# Designing a minibinder against a Cyclobacterium HNH endonuclease domain-containing protein

Target, an HNH endonuclease domain-containing protein from Cyclobacterium: MLRKLTNAIFFWKEVAKVDGNIFCIYSNKEMSLENLSIDHFIPWSFVTHDQLWNLIPTTRSVNSSKGNNFPSLPEYLDPFVEIQHKAFKVFLENNQNNKKLLYDYTTIFKKDLEGIARLNSEEFGDILKENIHPLYQIGENMGFSTDWTL

Starting binder: SKAKELIKIVTEFFKYIRKKGPMSSEEMVEEFLKRLVKAGLISEEEKKEIKKEFKKNGFGLIEVILELIKKFKKNQ

A model of the two together, with the target as the first chain:
Amino acid sequence: MLRKLTNAIFFWKEVAKVDGNIFCIYSNKEMSLENLSIDHFIPWSFVTHDQLWNLIPTTRSVNSSKGNNFPSLPEYLDPFVEIQHKAFKVFLENNQNNKKLLYDYTTIFKKDLEGIARLNSEEFGDILKENIHPLYQIGENMGFSTDWTL
Amino acid sequence: SKAKELIKIVTEFFKYIRKKGPMSSEEMVEEFLKRLVKAGLISEEEKKEIKKEFKKNGFGLIEVILELIKKFKKNQ
Repeated sequence: MLRKLTNAIFFWKEVAKVDGNIFCIYSNKEMSLENLSIDHFIPWSFVTHDQLWNLIPTTRSVNSSKGNNFPSLPEYLDPFVEIQHKAFKVFLENNQNNKKLLYDYTTIFKKDLEGIARLNSEEFGDILKENIHPLYQIGENMGFSTDWTL
Repeated sequence: SKAKELIKIVTEFFKYIRKKGPMSSEEMVEEFLKRLVKAGLISEEEKKEIKKEFKKNGFGLIEVILELIKKFKKNQ
């Protein structure tokens, strides 16, 4: 399976340009745009795709430490859905010419971009969590570690 | 529950495909849906509908699974 992270890097760099900074949810440290690595929150070895709703910025060292492990949901699920909601809205508002990259979200949210944009933080987070939890359960049943913390 | 049963079938299916070797996305979806029909979780008509929708949209197995989990949880 070929991995295509160019769109994810572009997406997160555009978000960071508006916000002025970008943080890794695992380390809580600010990252440089030059050294962005892209993490699959639910590991690539499980999902085998590069859809934006599952992709967040981190460092290479954190990515390596996480490996094929599923991250702790008590620790990281809330920060994950929050950064995803913020990134979606920032990108949509500032990248109208590239909004087709956001179609990854329409697939999983079952709403058009405007419908997703109207969701408040809790609504967006609940929908994303609703999709994360079943994947987590299946991964755990298959023997993936589900308690990874940095 | 139907959602709980679906998750069990998905787990067994993922174990199966890891042993079997390379399969196309279409083959994986077809095999998965056959197992759901055999288990009585969906009808043959529903299987045809699901295949049509996900072929049209270019979705893979993960997206099919998530959609069905949502459907079965709403029906409980």

Every structure and outcome here is a computed prediction, and no binding has been measured.

## The central hydrophobic contacts

What does Leu66Gln do to the starting design, our first reference? Binder Leu66, in helix 4, rests against target Ile108, Asn131 and Leu135.

Result: The mutant is predicted to bind more weakly, and it cannot be placed reliably on the target. A polar amide probably suits this largely nonpolar patch less well than leucine.

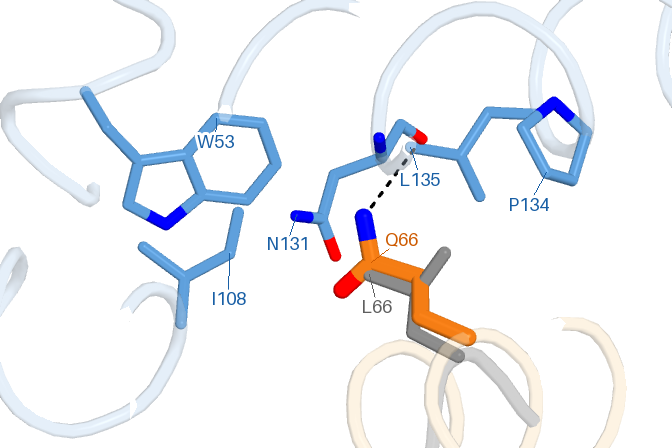
Leu66Gln near target Ile108, Asn131 and Leu135, with the old side chain gray, the new one orange and target residues blue. Here and below, any dashes link polar atoms that lie close in one sampled model; a bond that most other predictions lack is treated as absent in the text.

How does Phe14His/Ile65Thr fare? Binder Phe14, in helix 1, lies against target Phe46, Ile138 and Met142, while Ile65, in helix 4, grazes target Ile138.

Result: The pair is computed to be unfavorable, with no dependable pose. Both mutations add polarity beside hydrophobic target residues, so either could be responsible.

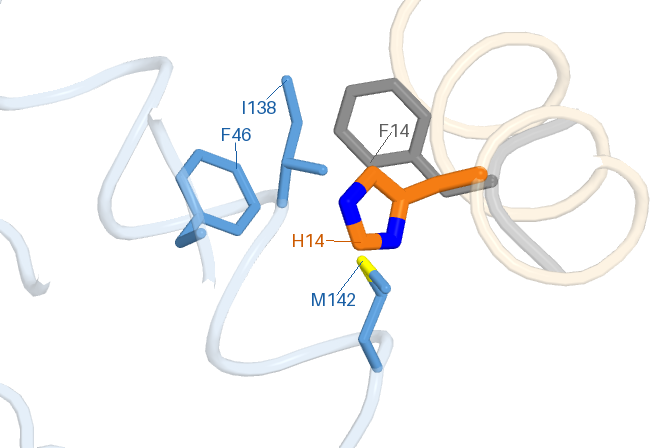
Phe14His laid onto the reference pose, with target Phe46, Ile138 and Met142.

What follows from Glu63Ile/Lys73Arg in helix 4? Binder Glu63 hydrogen-bonds to target Gln51, and binder Lys73 just reaches target Pro134.

Result: This mutant is predicted to bind much more tightly and becomes the reference. Ile63 brushes target Gln51, Trp53, Thr107 and Ile108, and Arg73 brushes target Pro134 and Gln137. Binder Thr11 and Lys15 gain packing against target Met142, as does binder Ile62 against target His49. Removing a charge from partly nonpolar surroundings may help the binder settle, though neither mutation is tested alone.

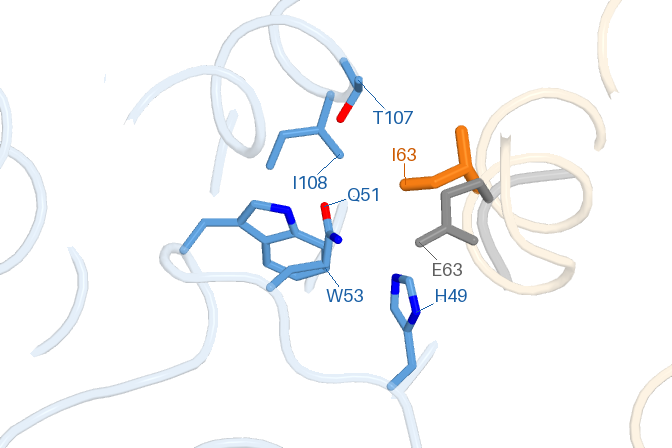
Glu63Ile among target Gln51, Trp53, Thr107 and Ile108.

What happens with Phe14Met/Leu66Gln? Binder Phe14 now contacts target Phe46, Val47, Ile138 and Met142, and binder Leu66 contacts target Trp53, Asn131, Pro134 and Leu135.

Result: Weaker binding is predicted, so the reference stands. Met14 retains only target Phe46 and Met142. Gln66 keeps target Trp53 and Leu135 and hydrogen-bonds to Asn131, which binder Lys70 now also touches. That bond may not repay the cost of burying an amide, but the two mutations are not separated here.

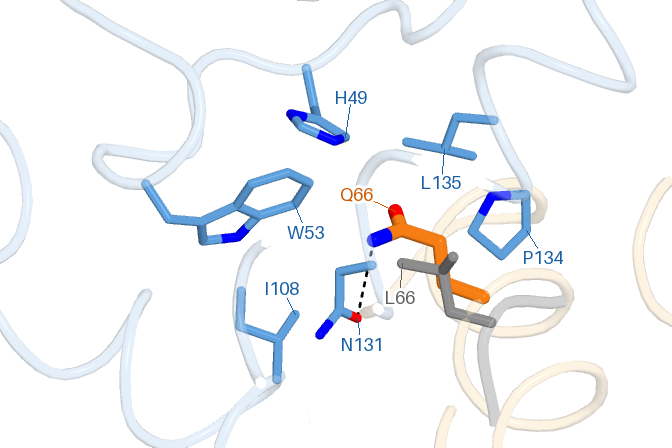
Leu66Gln with target Trp53, Asn131, Pro134 and Leu135.

What about Phe14Met/Glu67His? The phenylalanine covers the same hydrophobic patch, and binder Glu67, in helix 4, forms a salt bridge with target Lys110.

Result: The combination is computed to be favorable, and both mutations enter the reference. Met14 sits against target Phe46 and Met142, while His67 hydrogen-bonds to target Lys110. Neither the phenyl ring nor this salt bridge seems essential, although the source of the gain is unresolved.

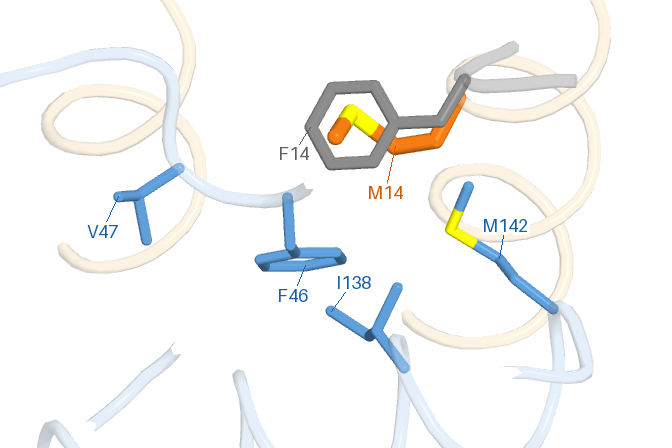
Phe14Met beside target Phe46, Val47, Ile138 and Met142.

How does Leu66Gln alone affect this reference? The binder's leucine lies against target Trp53, Asn131 and Leu135.

Result: The mutant is predicted to bind far more weakly. Gln66 still meets target Trp53 and Leu135, and binder Ile63 gains target His49. However, binder Ile62 loses target Leu135, and binder Lys70 loses a hydrogen bond to target Asn131. Polarity here appears to disturb neighboring contacts.

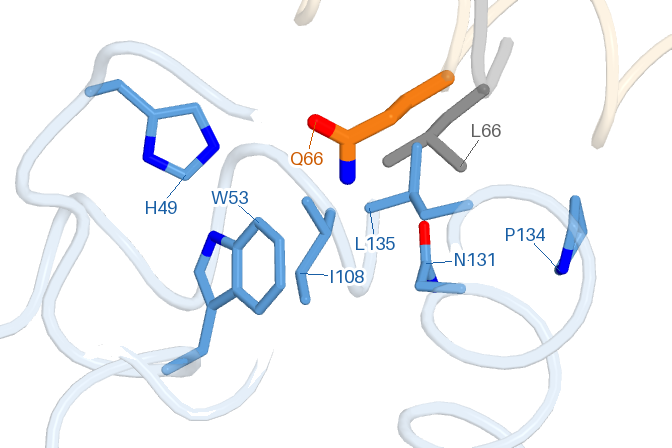
Leu66Gln with target His49, Trp53, Asn131 and Leu135.

## Helix 1 and the loop leading into helix 4

What does Ile7Tyr/Phe59Met/Ile62Met/Ile63Val do? Binder Ile7, in helix 1, contacts target Gln137, and loop residue Phe59 contacts target Thr107. In helix 4, Ile62 meets target Val47, His49 and Leu135, while Ile63 grazes target Trp53, Thr107 and Ile108.

Result: The set is computed to be unfavorable. Tyr7 adds target Pro134 and Ile138, Met59 keeps target Thr107, Met62 trades target Leu135 for Phe46, and Val63 grazes only target Thr107. Binder Leu66 gains target Pro134, while binder Arg18 loses target Met142. The altered shapes may fit less well, but no single mutation can be blamed.

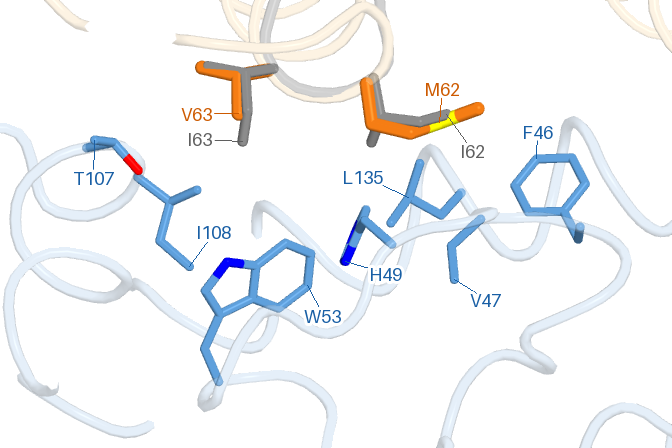
Ile62Met/Ile63Val with target Phe46, Val47, His49, Thr107 and Leu135.

How does Ile7Val/Ile62Asn/Leu66Phe/Arg73Thr fare? Binder Ile7 and Ile62 start with the same partners as before. Binder Leu66 meets target Trp53, Asn131 and Leu135, and binder Arg73 skims target Pro134 and Gln137.

Result: Much weaker binding is predicted, and the binder's placement becomes uncertain. A polar group at 62 or a bulky ring at 66 could spoil the packing around target Leu135.

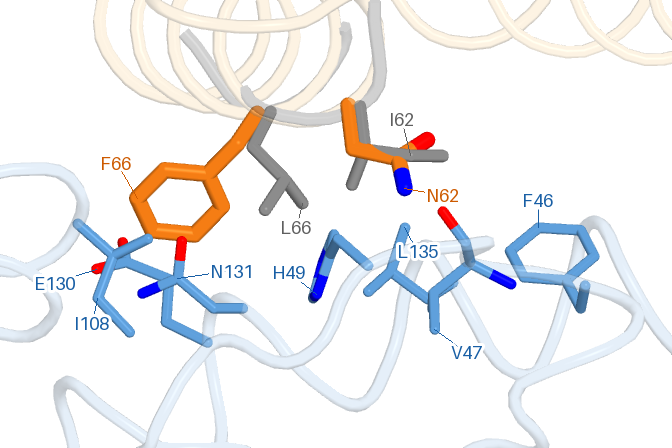
Ile62Asn/Leu66Phe laid onto the reference pose, with target Val47, His49, Asn131 and Leu135.

What comes of Met14Ile/Phe59Leu? Binder Met14 touches target Phe46 and Met142, and binder Phe59 touches target Thr107.

Result: The pair is computed to be strongly unfavorable. Both new side chains keep the same partners, so the contacts do not explain the loss.

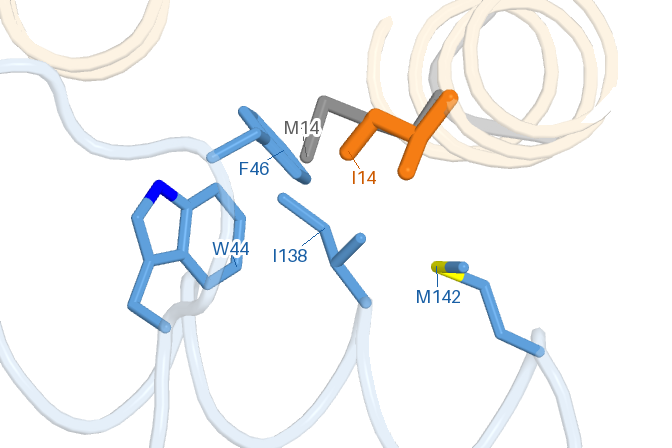
Met14Ile beside target Trp44, Phe46, Ile138 and Met142.

Does Lys8Asn matter? Binder Lys8, in helix 1, has no lasting contact with the target.

Result: Predicted binding is about the same, and the reference stays. Asn8 also lacks a partner, which likely explains the indifference.

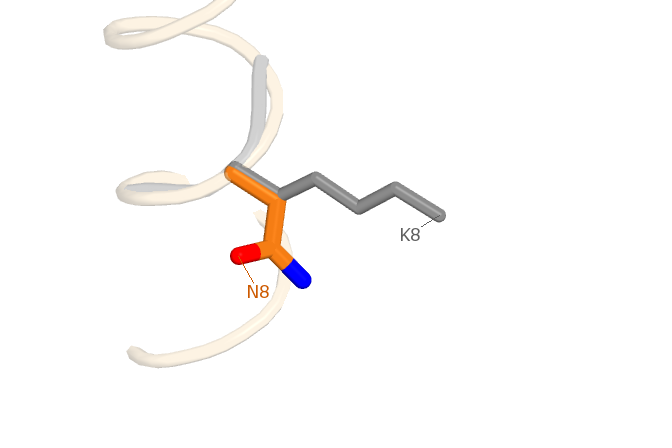
Lys8Asn, with no target residue near enough to draw.

What does Gly60Asn do in the binder's loop? The glycine has no consistent target partner.

Result: The mutation is computed to be neutral and is not retained. Asn60 brushes target His49 while binder Phe59 loses target Thr107, changes that may offset each other.

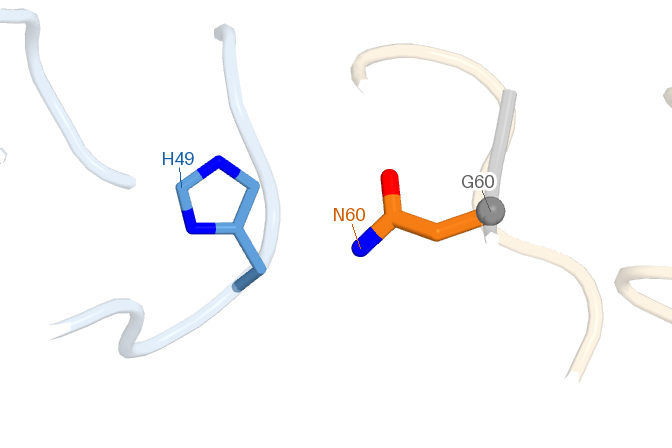
Gly60Asn near target His49.

What about Ile63Val by itself? Binder Ile63 lightly touches target Trp53, Thr107 and Ile108.

Result: Little change in binding is predicted, and isoleucine stays. Val63 grazes target Gln51 and Thr107. Such loose contact probably accommodates either nonpolar side chain.

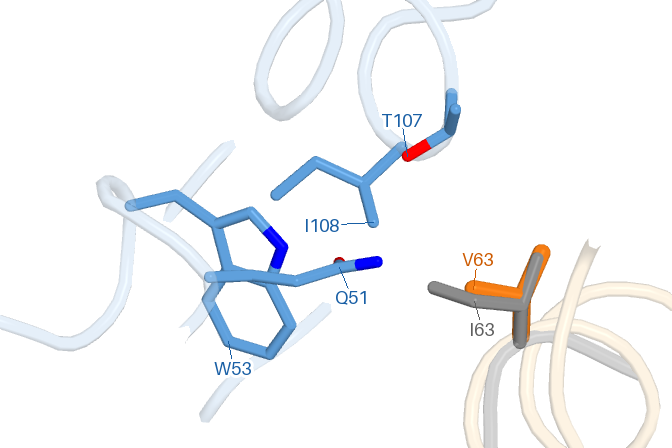
Ile63Val with target Gln51, Trp53, Thr107 and Ile108.

## The rim of the interface

How does Arg18Gln/His67Asn fare? Binder Arg18, in helix 1, hydrogen-bonds to the backbone of target Ser45 and lies against target Met142 and Phe144. Binder His67 hydrogen-bonds to target Lys110.

Result: The pair is computed to be roughly neutral, leaving the reference unchanged. Gln18 keeps only target Met142, and Asn67 just reaches target Lys110. The lost hydrogen bonds may be worth little because water can replace them.

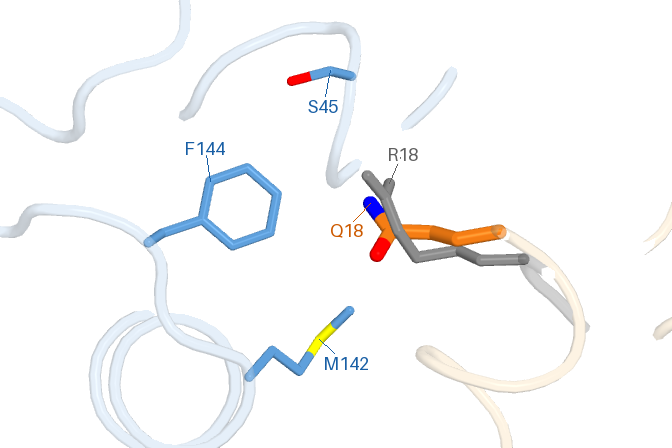
Arg18Gln beside target Ser45, Met142 and Phe144.

What happens with Ala3Val/Lys15Met/Glu30Lys/Gly60Asn? Binder Lys15, in helix 1, rests on target Met142. The binder's Ala3 (helix 1), Glu30 (helix 2) and Gly60 (loop) have no regular target partners.

Result: The mutant is predicted to bind more tightly and becomes the reference. Met15 keeps target Met142, Asn60 settles against target His49, and Val3 and Lys30 remain without partners. Binder Ile62 gains target Phe46, while binder Phe59 loses target Thr107. Methionine may suit its nonpolar neighbor better than lysine does, but its share is not isolated. Gly60Asn alone is neutral, suggesting that the gain needs at least one other mutation.

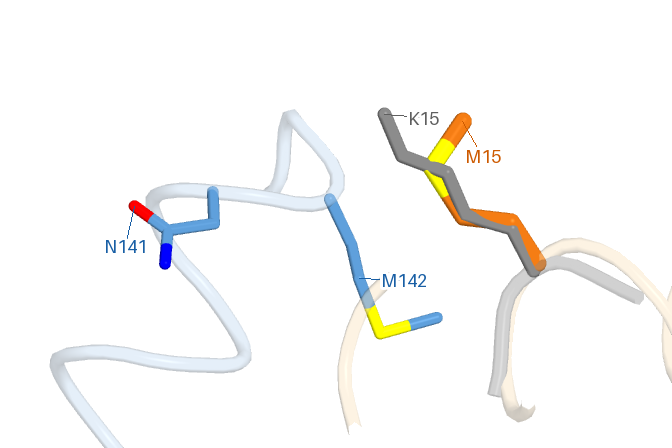
Lys15Met near target Asn141 and Met142.

## The helix faces and their flanks

What does Leu66Gln do in this setting? Binder Leu66 still contacts target Trp53, Asn131 and Leu135.

Result: It is computed to be unfavorable. Gln66 keeps target Trp53 and Leu135 and hydrogen-bonds to the Asn131 backbone, while binder Ile63 gains target His49. Glutamine has now lost in four backgrounds, suggesting that hydrophobic packing matters more here than a hydrogen bond.

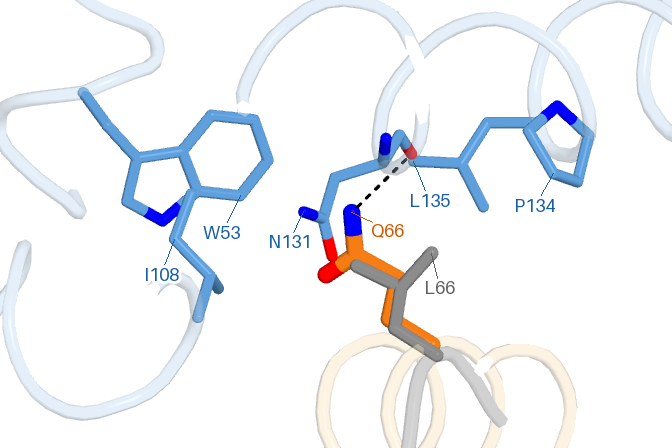
Leu66Gln among target Trp53, Ile108, Asn131 and Leu135.

What follows from Val10Thr/Ile69Thr? Binder Val10, in helix 1, contacts target Ile138, and Ile69, in helix 4, contacts target Pro134.

Result: Predicted binding hardly changes, and neither mutation is kept. Both threonines preserve those contacts. Binder Thr11 gains target Met142, and binder Arg73 hydrogen-bonds to the backbone of target Glu130. Threonine's branched shape may be an adequate substitute.

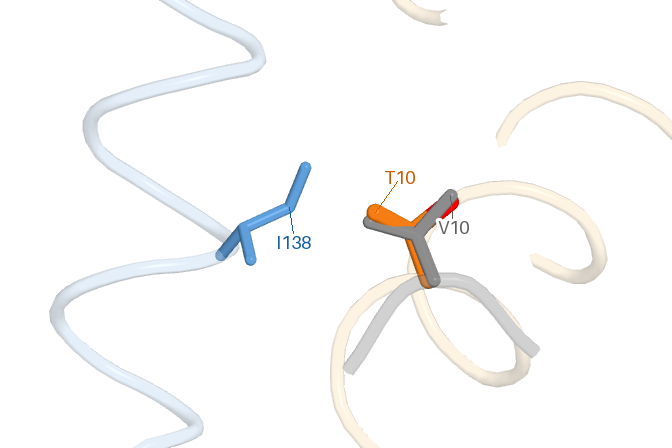
Val10Thr beside target Ile138.

How does Val10Ala/Met14Asp/Arg18Met/Arg73Glu fare? On the binder, Val10 meets target Ile138, and Met14 meets target Phe46 and Met142. Binder Arg18 contacts target Phe144 and hydrogen-bonds to the Ser45 backbone, while binder Arg73 skims target Glu130.

Result: This mutant is predicted to bind far more weakly, and no trustworthy pose emerges. Burying Asp14 in a hydrophobic patch is a plausible cause, and target Glu130 might also repel Glu73.

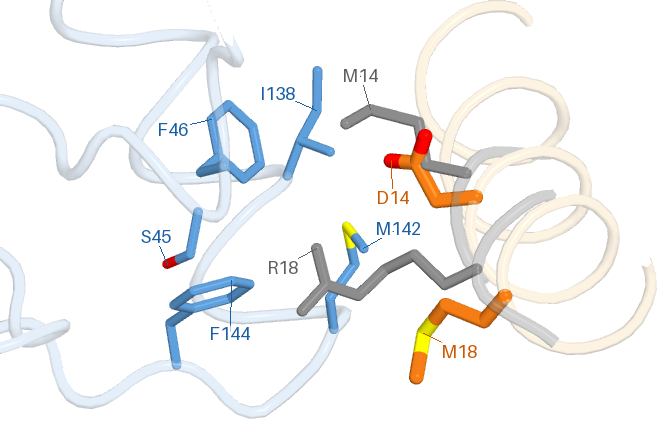
Met14Asp/Arg18Met laid onto the reference pose, with target Ser45, Phe46, Met142 and Phe144.

What does Glu53Val do? Binder Glu53, in helix 3, forms a salt bridge with target Lys110.

Result: The mutation is computed to be about neutral, so glutamate stays. Val53 has no persistent target contact, which suggests that the bridge contributes little.

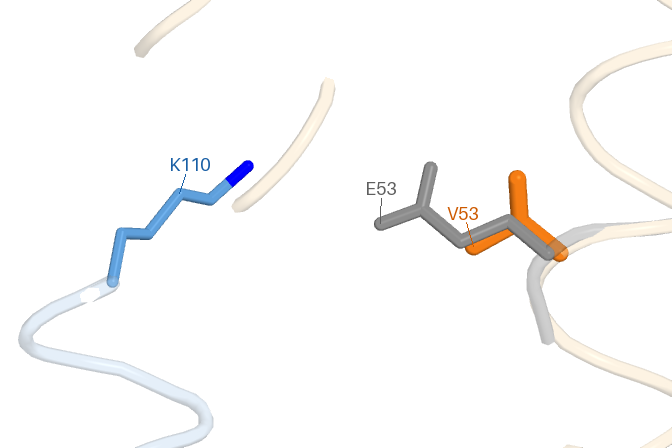
Glu53Val near target Lys110.

What about Val10Ala alone? Binder Val10 rests against target Ile138.

Result: Tighter binding is predicted, and the mutant becomes the reference. Ala10 only brushes target Ile138, while binder Lys70 gains packing against target Ile108 and Lys110. A smaller side chain may let the binder shift into a better fit. The earlier loss involving Val10Ala therefore probably comes from its companion mutations.

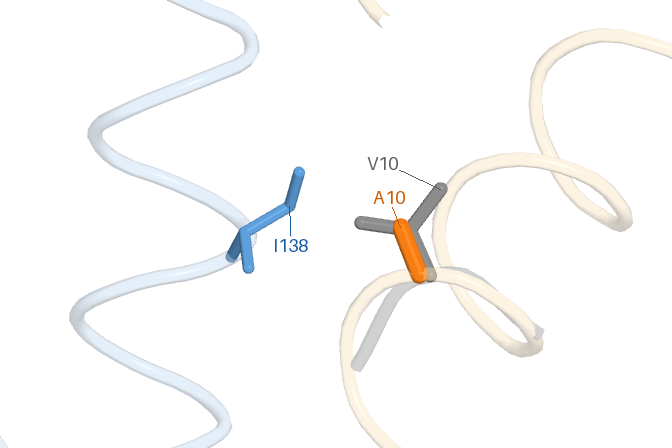
Val10Ala beside target Ile138.

## What the target wants from a binder

The best design carries Ala3Val/Val10Ala/Phe14Met/Lys15Met/Glu30Lys/Gly60Asn/Glu63Ile/Glu67His/Lys73Arg. It is predicted to bind much more tightly than the starting design, with a confidently modelled interface.

Best design: SKVKELIKIATEFMMYIRKKGPMSSEEMVKEFLKRLVKAGLISEEEKKEIKKEFKKNGFNLIIVILHLIKKFRKNQ

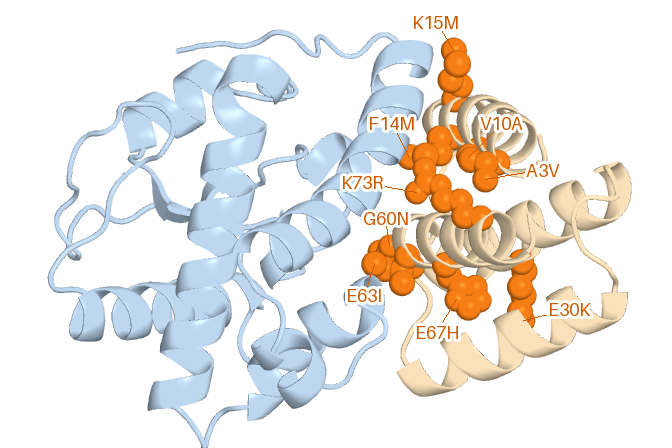
The final complex, with the target pale blue, the binder pale orange and side chains that differ from the start as orange spheres.

The predictions favor a hydrophobic face built from binder helices 1 and 4. Leucine at 66, against target Trp53, Asn131 and Leu135, has the clearest support. Isoleucine at 62 covers target Phe46, Val47 and Leu135, methionine at 14 meets target Phe46 and Met142, and methionine at 15 also meets Met142, though these three are tested only in combinations. Alanine is favored over valine at 10, and either isoleucine or valine suits 63.

Around this core, binder Asn60 meets target His49, His67 hydrogen-bonds to target Lys110, and Lys70 hydrogen-bonds to target Asn131 and the Ile108 backbone. The polar contacts from binder positions 18, 53 and 67 appear replaceable.

The predictions argue against glutamine at 66 and, less directly, against polar or charged residues at 14 and 62. They also counsel care with swaps between nonpolar residues, since Met14Ile/Phe59Leu keeps its contacts yet is computed to be strongly unfavorable.